Substitutions in a nanobody designed against TsaE

The target is TsaE, the type 1 ATPase subunit of the tRNA (adenosine(37)-N6)-threonylcarbamoyltransferase complex, from Bacteroidota: MNFRAPDLPAMEEVAKQLIDLLPDDGIIVVEGEMGAGKTTLITQLCAALGVEDKVSSPTFSLVNEYRTSDDDLIFHFDLYRLEDPEEALDFGIEEYFDQGARCFIEWADRLGSYLPETHYVISIEDQEGTRSITFTKNQ

The starting binder is a nanobody (VHH) of 116 residues: QVQLVESGGGLVQPGGRLRLSCAASGFTFSLFIMQWYRQSPGTERELVAAISRKGRRIDYGDSVKGRFTISRDNAKTTVYLEMNSLKPEDTATYYCSARQPLLQYWGRGTQVTVSS

Modelled complex:
């Protein structure tokens, strides 16, 4: 599935369409280069799911926890600063995966083999100001 | 009953140092990430430092990086914050926190005041 978003209102509409494709829980990898719009897209996804909390990159804390209007769980990870996958285990990342939440993960390649094999991928790329967004299931 | 008790706060001159301690009881300390937060009047509580269960991952806020050091002693169920090169901007109530997924315990806080 491929989408294009030339501006923020278009990205909001893409987020609404992606929500219809996403499972109620599980691992959603959000990939793209720095500045491509990963956190912006996650913000729009969370808004579409009814999150009222301020959504921002969980910088040095690695994870933020949100609740939707339907009382569902969202965990938002930013693993940019993860240097060794064993740091994630020491942080308890597997327990986060086990809570029945939607887990949006930025920089998930930093997890290596600890990334669950069953997951979804949202890729975002900046193409001269327009965002190209792709959605796939890994497995 | 869960308890987190901070100590070691006080009044110090700019450039000074303090060591905060947080003694924990009532939960399995080694299974929790430990954190220090701070809050100045009129501001939101902010994360200052975090340390993973065995200390393999340590993170600091940008404003304190290089000046503060978090550590933990799982045998003593205690987390520490060594604060060096203190600035007036570091004046705040400092809170100890223990975190697991969907669960966060808080201490009552200890005051740190940096003033000449």
């Amino acid at each position: 599935m491929n989408f294009r978003a030339p501006d923020l209102p278009a990205m909001e509409e893409v987020a609404k369409q992606l929500i219809d494709l996403l499972p109620d829980d599980g691992i959603i990898v959000v990939e793209g280069e720095m500045g491509a719009g990963k956190t912006t897209l996650i913000t729009q996804l969370c808004a579409a799911l009814g999150v009222e909390d301020k959504v921002s990159s969980p910088t040095f804390s690695l994870v933020n926890e949100y609740r939707t209007s339907d009382d569902d769980l969202i965990f938002h990870f930013d693993l940019y600063r993860l240097e060794d996958p064993e740091e994630a285990l020491d942080f308890g990342i597997e327990e986060y995966f086990d809570q029945g939440a939607r887990c949006f993960i930025e920089w998930a390649d930093r997890l290596g083999s600890y990334l669950p094999e069953t997951h979804y991928v949202i890729s975002i790329e900046d193409q001269e100001g327009t965002r190209s967004i792709t959605f796939t299931k890994n497995q | 009953q869960v308890q987190l008790v901070e100590s070691g706060g006080g009044l110090v001159q700019p450039g000074g140092r303090l060591r905060l301690s947080c003694a924990a009881s009532g939960f399995t300390f080694s299974l929790f990430i430990m954190q220090w937060y701070r809050q100045s009047p009129g501001t939101e509580r902010e994360l200052v430092a975090a340390i993973s269960r065995k200390g393999r991952r340590i993170d600091y806020g940008d404003s304190v990086k290089g000046r503060f050091t978090i550590s933990r002693d799982n045998a003593k169920t205690t987390v520490y914050l060594e604060m060096n090169s203190l600035k007036p901007e570091d004046t705040a109530t400092y809170y100890c926190s223990a975190r697991q997924p969907l669960l966060q315990y808080w201490g009552r806080g200890t005051q740190v005041t940096v003033s000449s």

The site on the target has a helical part, where acidic E86, E87, D90, E94 and E95 mix with L89, F91, Y96 and Q99. Strands contribute L62, E65, L73 and F75, and loops add residues such as F60 and D84. Numbering runs sequentially along each chain and follows no antibody scheme.

Every structure and outcome here is computed rather than measured, with each effect resting on how a structure prediction rates the interface. Each variant alters the binder and is compared with the current lead, initially the starting design.

1. Q: What does L102K, in CDR3, do to the starting design? A: It gives a far poorer predicted binder. L102 rests against the target's L73 and F75 and makes a backbone hydrogen bond to target E65. The variant cannot be placed reliably, so its contacts are unknown, but a long, charged side chain probably suits this hydrophobic patch badly.

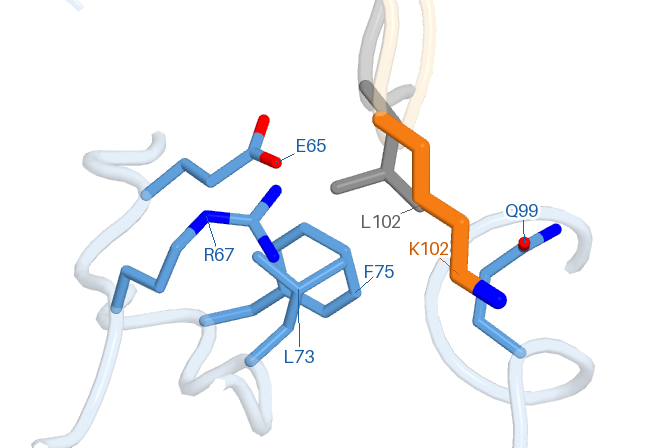
L102K near target E65, L73 and F75, with the old side chain in gray, the new one in orange and target residues in blue. Throughout, dashed lines are the polar contacts of just the one model drawn; the text goes by what most predictions agree on, which may be fewer bonds.

2. Q: How does R56G, in CDR2, fare? A: This variant is predicted to bind more weakly. R56 lies against target D90 and forms a backbone hydrogen bond to it, while the glycine variant has no trustworthy modelled arrangement. Removing the side chain may cost packing and make the loop too flexible.

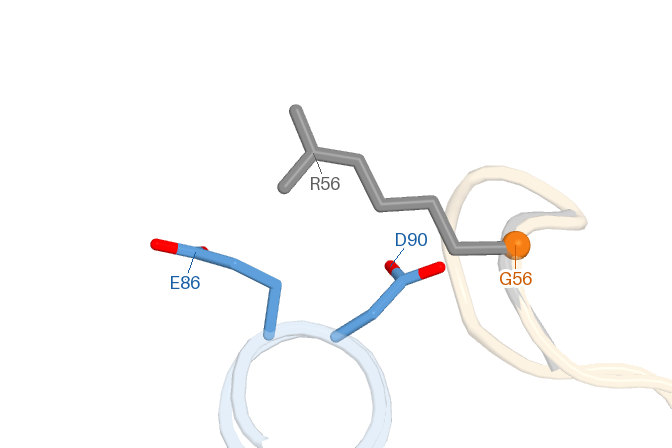
R56G beside target E86 and D90.

3. Q: What follows from I33V in CDR1 together with R57L in CDR2? A: The variant is predicted to bind far more tightly and becomes the current lead. Position 33 touches target F91 before and after. At 57, leucine gives up arginine's salt bridge to target E87 and hydrogen bond to the backbone of target R81, but still meets the target's L62 and E87 and now reaches F91. Binder I58 gains a backbone hydrogen bond to target R81. Hydrophobic packing may be worth more here than the charge pair, though neither substitution is tested alone.

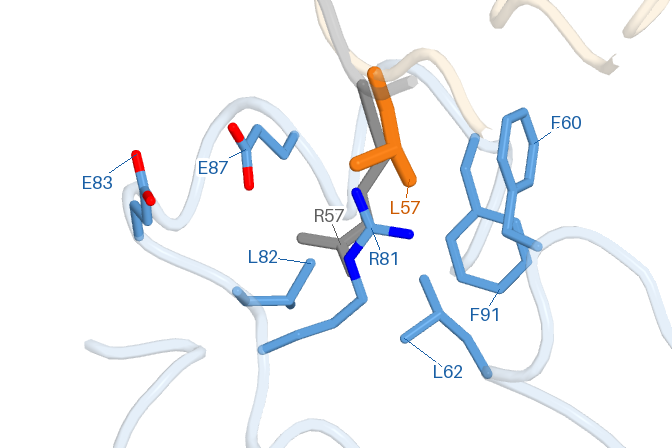
R57L among target F60, L62, R81, E87 and F91.

4. Q: What happens when V33I, in CDR1, is paired with P101R, in CDR3? A: Predicted binding is much weaker. In the current lead, V33 contacts target F91, and P101 sits against the target's E95, Y96 and Q99. No dependable complex emerges for the variant. Arginine may be too large for proline's place despite the nearby acid, but the return to isoleucine could also contribute.

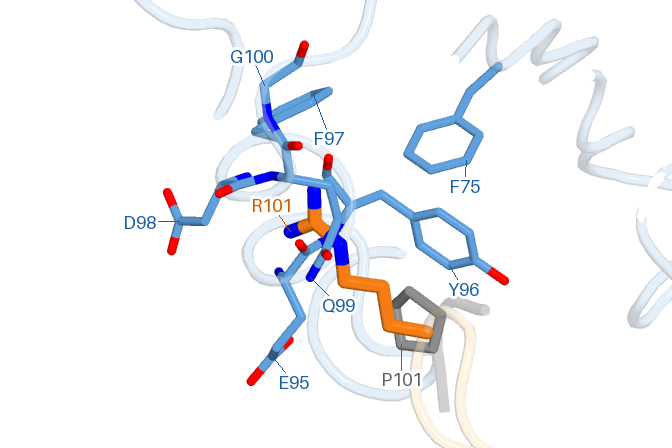
P101R near target E95, Y96 and Q99, with the variant laid onto the earlier design's pose.

5. Q: How do R99H and L102A, both in CDR3, affect the design? A: They yield a better predicted binder, and both are carried forward. H99 replaces a salt bridge to target E65 with a hydrogen bond and touches target P58. A102 keeps the backbone bond to target E65 and the contact with target L73, while leaving the target's F75 and Q99. Elsewhere, binder R53 gains a salt bridge to target E94, binder S52 meets target F91, and binder I58 loses its bond to target R81. Smaller side chains may together let CDR3 settle more comfortably.

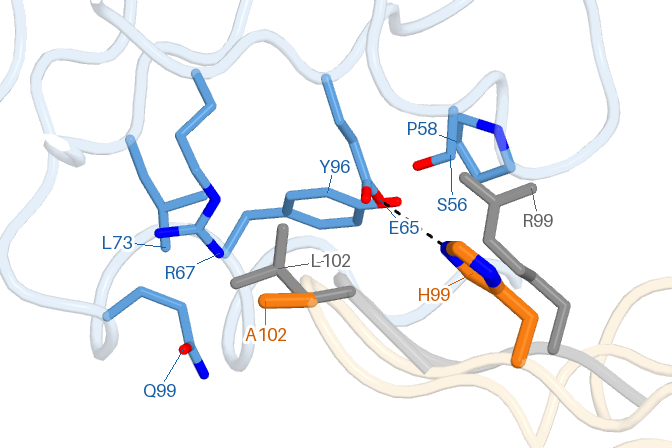
L102A and R99H with target P58, E65, L73 and Y96.

6. Q: What is the effect of V33W in CDR1 with A50W in CDR2? A: The result is a poorer predicted binder. W33 keeps target F91 and trades target F60 for L62 and V63. W50 stays against target F60, adding a hydrogen bond to its backbone and a contact with target L62. However, binder L57 loses target L62, binder R53 loses target E94, and binder A102 loses target L73. The bulky rings seem to win their contacts by displacing others.

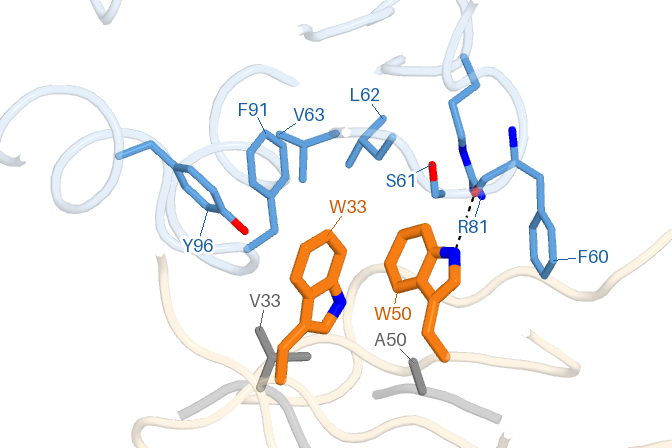
V33W and A50W near target F60, L62, V63 and F91.

7. Q: Within CDR2, what do S52E and R56Y do together? A: They make a far poorer predicted binder. S52 hydrogen bonds to target D90 beside the target's F60 and F91, and R56 lies along the target's E86, E87 and D90. The variant's placement is too uncertain to read. Adding a negative charge while removing a positive one is plausibly unfavorable against this acidic surface.

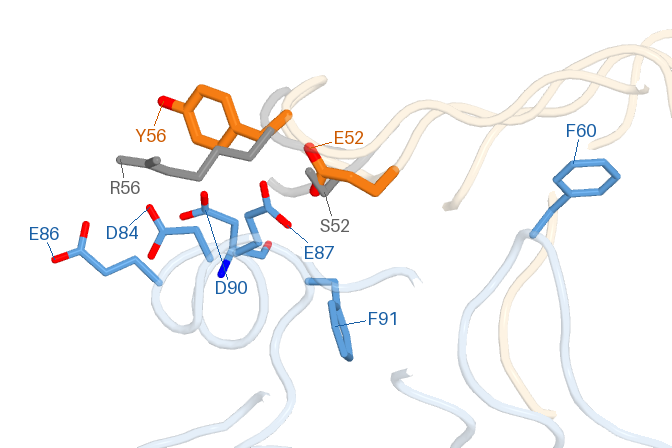
R56Y and S52E with target F60, E86, E87, D90 and F91.

8. Q: How does S52D, in CDR2, combine with A102V, in CDR3? A: The variant is expected to bind much more weakly. The current lead has S52 bonded to target D90 and A102 against the target's E65 and L73, but the variant yields no reliable structure for comparison. Aspartate could repel target D90, and branched valine could crowd the strands; their shares cannot be separated.

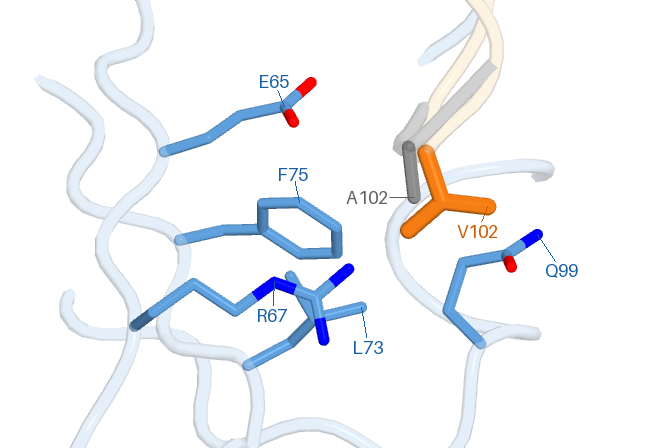
A102V beside target E65, L73 and F75.

9. Q: What comes of L57F in CDR2 plus P101S in CDR3? A: Predicted binding weakens sharply. L57 contacts the target's F60, L62, E87 and F91, whereas phenylalanine misses both aromatic partners. S101 hydrogen bonds to target Q99 but gives up proline's packing against the target's E95, Y96 and Q99. Binder A102 also loses its backbone bond to target E65. A new salt bridge from binder R56 to target D84 apparently cannot make up for the looser fit.

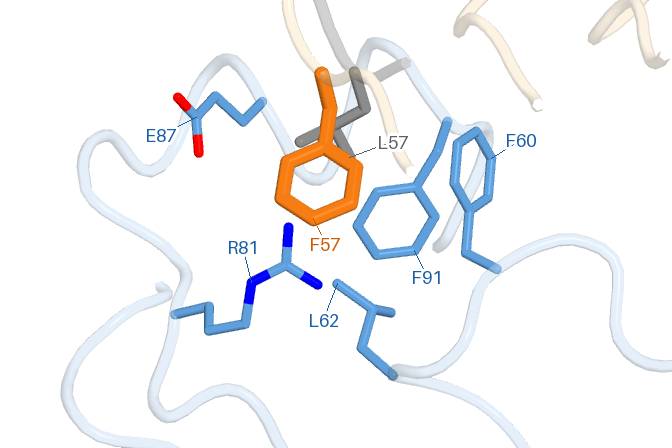
L57F among target F60, L62, E87 and F91.

10. Q: How does the CDR2 pair L57I and D59Y compare with the current lead? A: It is a much poorer predicted binder. I57 retains the target's F60, E87 and F91 but not L62, and position 59 touches target F60 either way. Binder G55 loses its backbone bond to target D90, and binder R53 its salt bridge to target E94. The altered shapes may shift the loop, with neither substitution singled out.

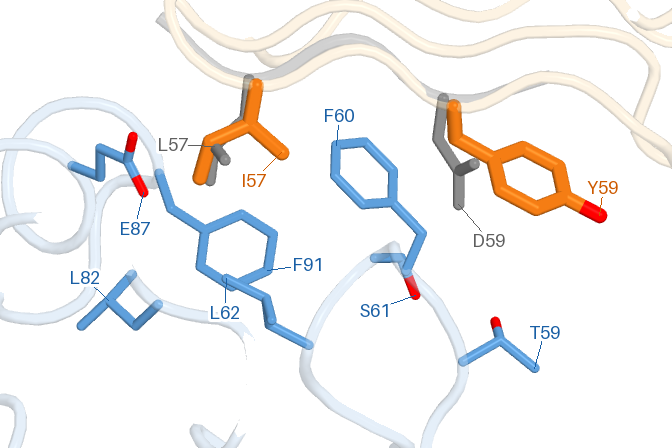
L57I and D59Y near target F60, L62, E87 and F91.

11. Q: What does L57T, in CDR2, do by itself? A: The variant is predicted to bind far more weakly. Leucine nestles among the target's F60, L62, E87 and F91, while threonine merely grazes target E87 and D90. The salt bridge from binder R53 to target E94 also disappears. This isolated change suggests that threonine is too short and polar to fill the space.

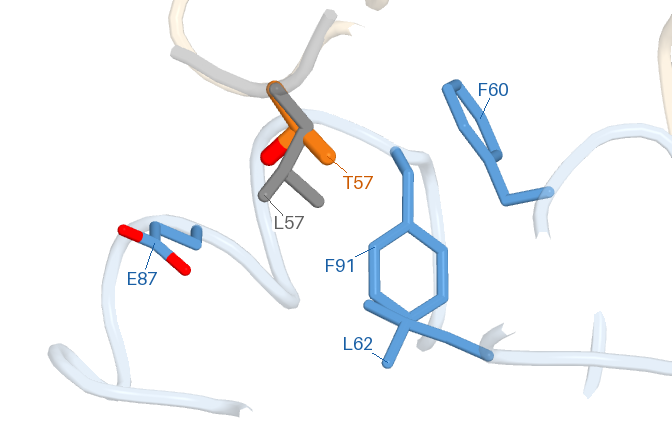
L57T with target F60, L62, E87 and F91.

12. Q: What is the outcome of A102G, in CDR3? A: Predicted binding is about the same, and the current lead keeps alanine. A102 has a backbone bond to target E65 and rests on target L73, while glycine only brushes them. The methyl group seems to add little, although the contacts do not explain why the fading hydrogen bond is tolerated.

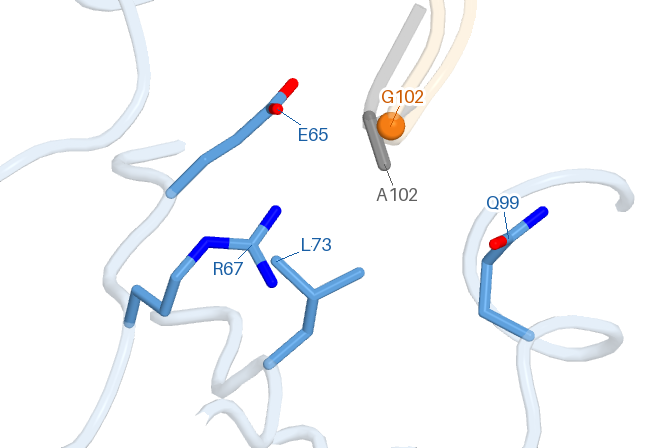
A102G near target E65 and L73.

13. Q: How does the design respond to P101A, in CDR3? A: It is predicted to bind more tightly, and this variant becomes the current lead. Like proline, alanine sits against the target's E95, Y96 and Q99. Binder Q100 now reaches target E95, while binder S52 loses target F91 and binder L57 loses target L62. Releasing proline's backbone constraint may help the loop settle, but the contacts alone give no clear reason.

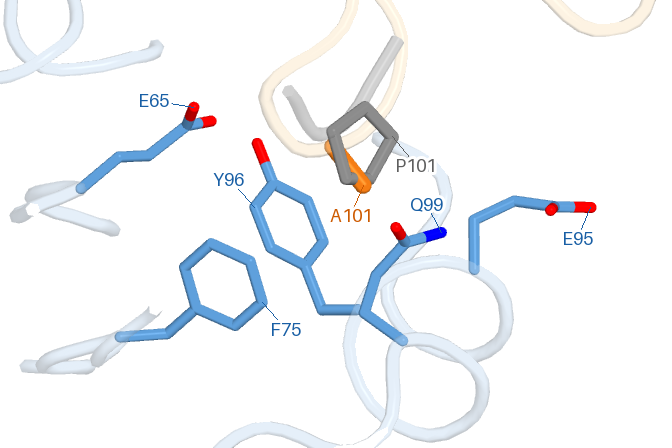
P101A beside target E95, Y96 and Q99.

14. Q: What happens with Q100N, also in CDR3? A: This is a poorer predicted binder. Both amides touch target E95, but binder H99 loses a hydrogen bond to target Y96, and binder A102 parts from target L73. Asparagine is one methylene shorter, so maintaining its contact may pull neighboring residues out of position.

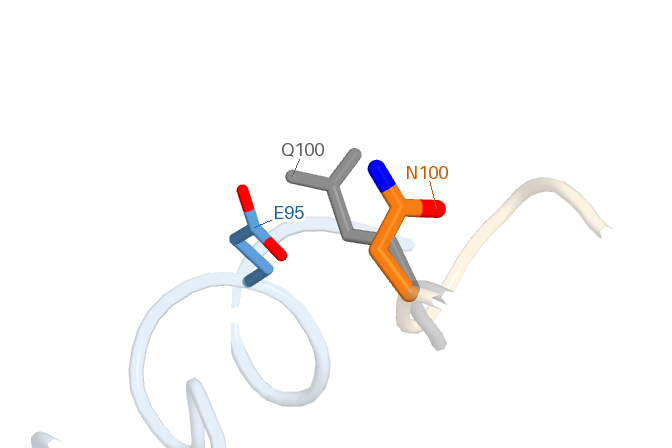
Q100N next to target E95.

15. Q: What results from R56K with L57T, both in CDR2? A: Binding is predicted to be far weaker. K56 preserves the backbone bond and packing with target D90 but lacks arginine's contacts with the target's E86 and E87. T57 keeps target F60 and loses target E87 and F91. L57T was very costly alone in an earlier lead, so it may explain much of this, leaving the effect of R56K unknown.

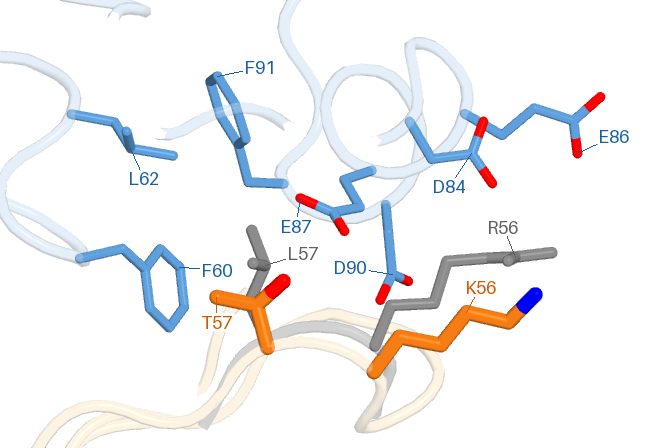
R56K and L57T with target F60, E86, E87, D90 and F91.

16. Q: How do V33P in CDR1 and R53K in CDR2 fare together? A: A far poorer predicted binder results. P33 meets the target's F60 and F91 as valine does. K53 holds on to target D90 and E95, but lacks arginine's salt bridge to target E94 and hydrogen bond to the backbone of target L89. Binder H99 also loses its bond to target Y96. Lysine probably cannot span what arginine's broad guanidinium group does, though proline may also strain CDR1.

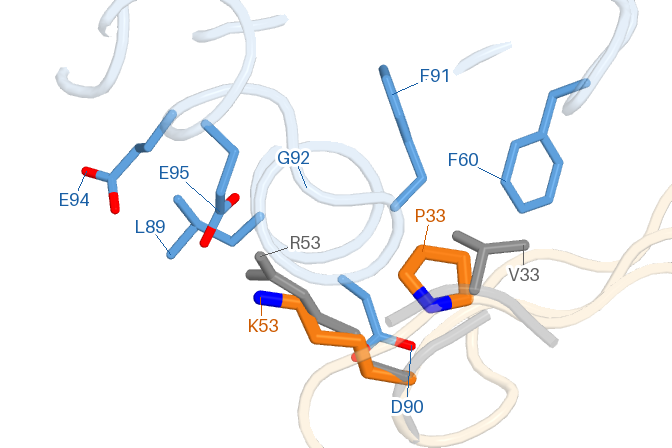
R53K and V33P near target F60, L89, D90, F91, E94 and E95.

17. Q: What does A101T do in CDR3? A: It weakens predicted binding. Threonine touches the same target residues as alanine, E95, Y96 and Q99, and binder L57 regains target L62, but the hydrogen bond from binder H99 to target Y96 is lost. A branched side chain may nudge the loop away from its preferred position.

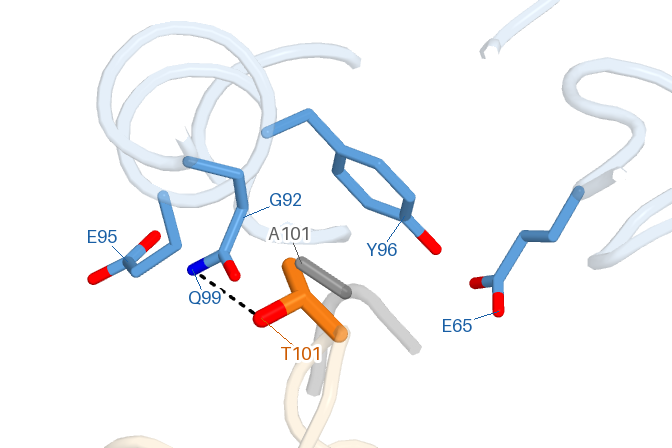
A101T beside target E95, Y96 and Q99.

18. Q: What is the effect of K54R with L57R, both in CDR2? A: The variant is predicted to bind much more weakly. R54 keeps lysine's backbone bond to target D90 and adds salt bridges to the target's E86 and D90. R57 pairs with target E87 and touches target F60 and L62, but loses leucine's contact with target F91. As in variant 3, hydrophobic packing at 57 may outweigh charge pairing, although neither variant isolates that substitution.

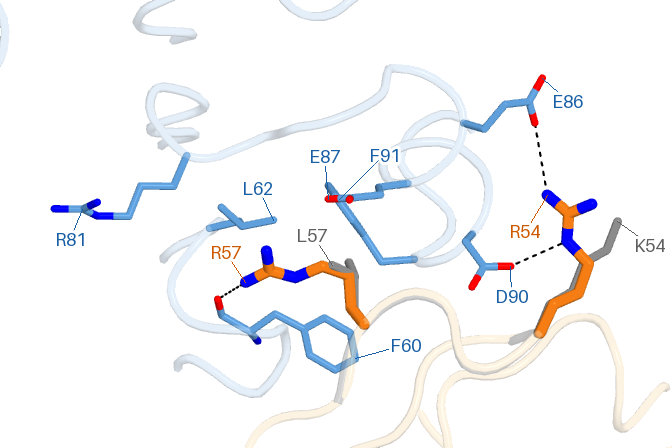
L57R and K54R among target F60, E86, E87, D90 and F91.

The best design overall is variant 13, a far better predicted binder than the start, with a confidently modelled interface. It carries I33V, R57L, R99H, P101A and L102A: QVQLVESGGGLVQPGGRLRLSCAASGFTFSLFVMQWYRQSPGTERELVAAISRKGRLIDYGDSVKGRFTISRDNAKTTVYLEMNSLKPEDTATYYCSAHQAALQYWGRGTQVTVSS

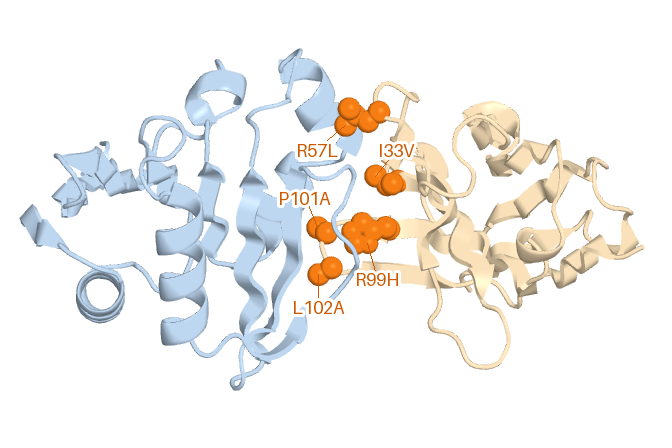
The whole final complex, with the target in pale blue, the binder in pale orange and side chains that differ from the start as orange spheres.

Against this target, the predictions favor a CDR2 that wraps around target D90, using a small, neutral S52 and backbone hydrogen bonds from binder positions 53 to 56. Arginine appears to suit 53, where it reaches the target's E94 and E95, and 56, where it lies along the target's E86 and E87. Beside this polar network, the target's F60 and F91 are best served by moderately sized hydrophobic side chains, valine at 33 and especially leucine at 57.

In CDR3, the predictions favor histidine at 99, bonded to the target's E65 and Y96, and glutamine at 100, against target E95. Small residues suit the next positions: alanine at 101 against the target's helical surface, and alanine or glycine at 102 by its strands.

The clearest things to avoid, each tested alone, are glycine at 56, threonine at 57 or 101, asparagine at 100 and lysine at 102. Paired substitutions also caution, less directly, against acids at 52, tryptophans at 33 and 50, and arginine at 57 or 101. Although the site is acidic, extra salt bridges do not ensure tighter predicted binding when hydrophobic fit is given up.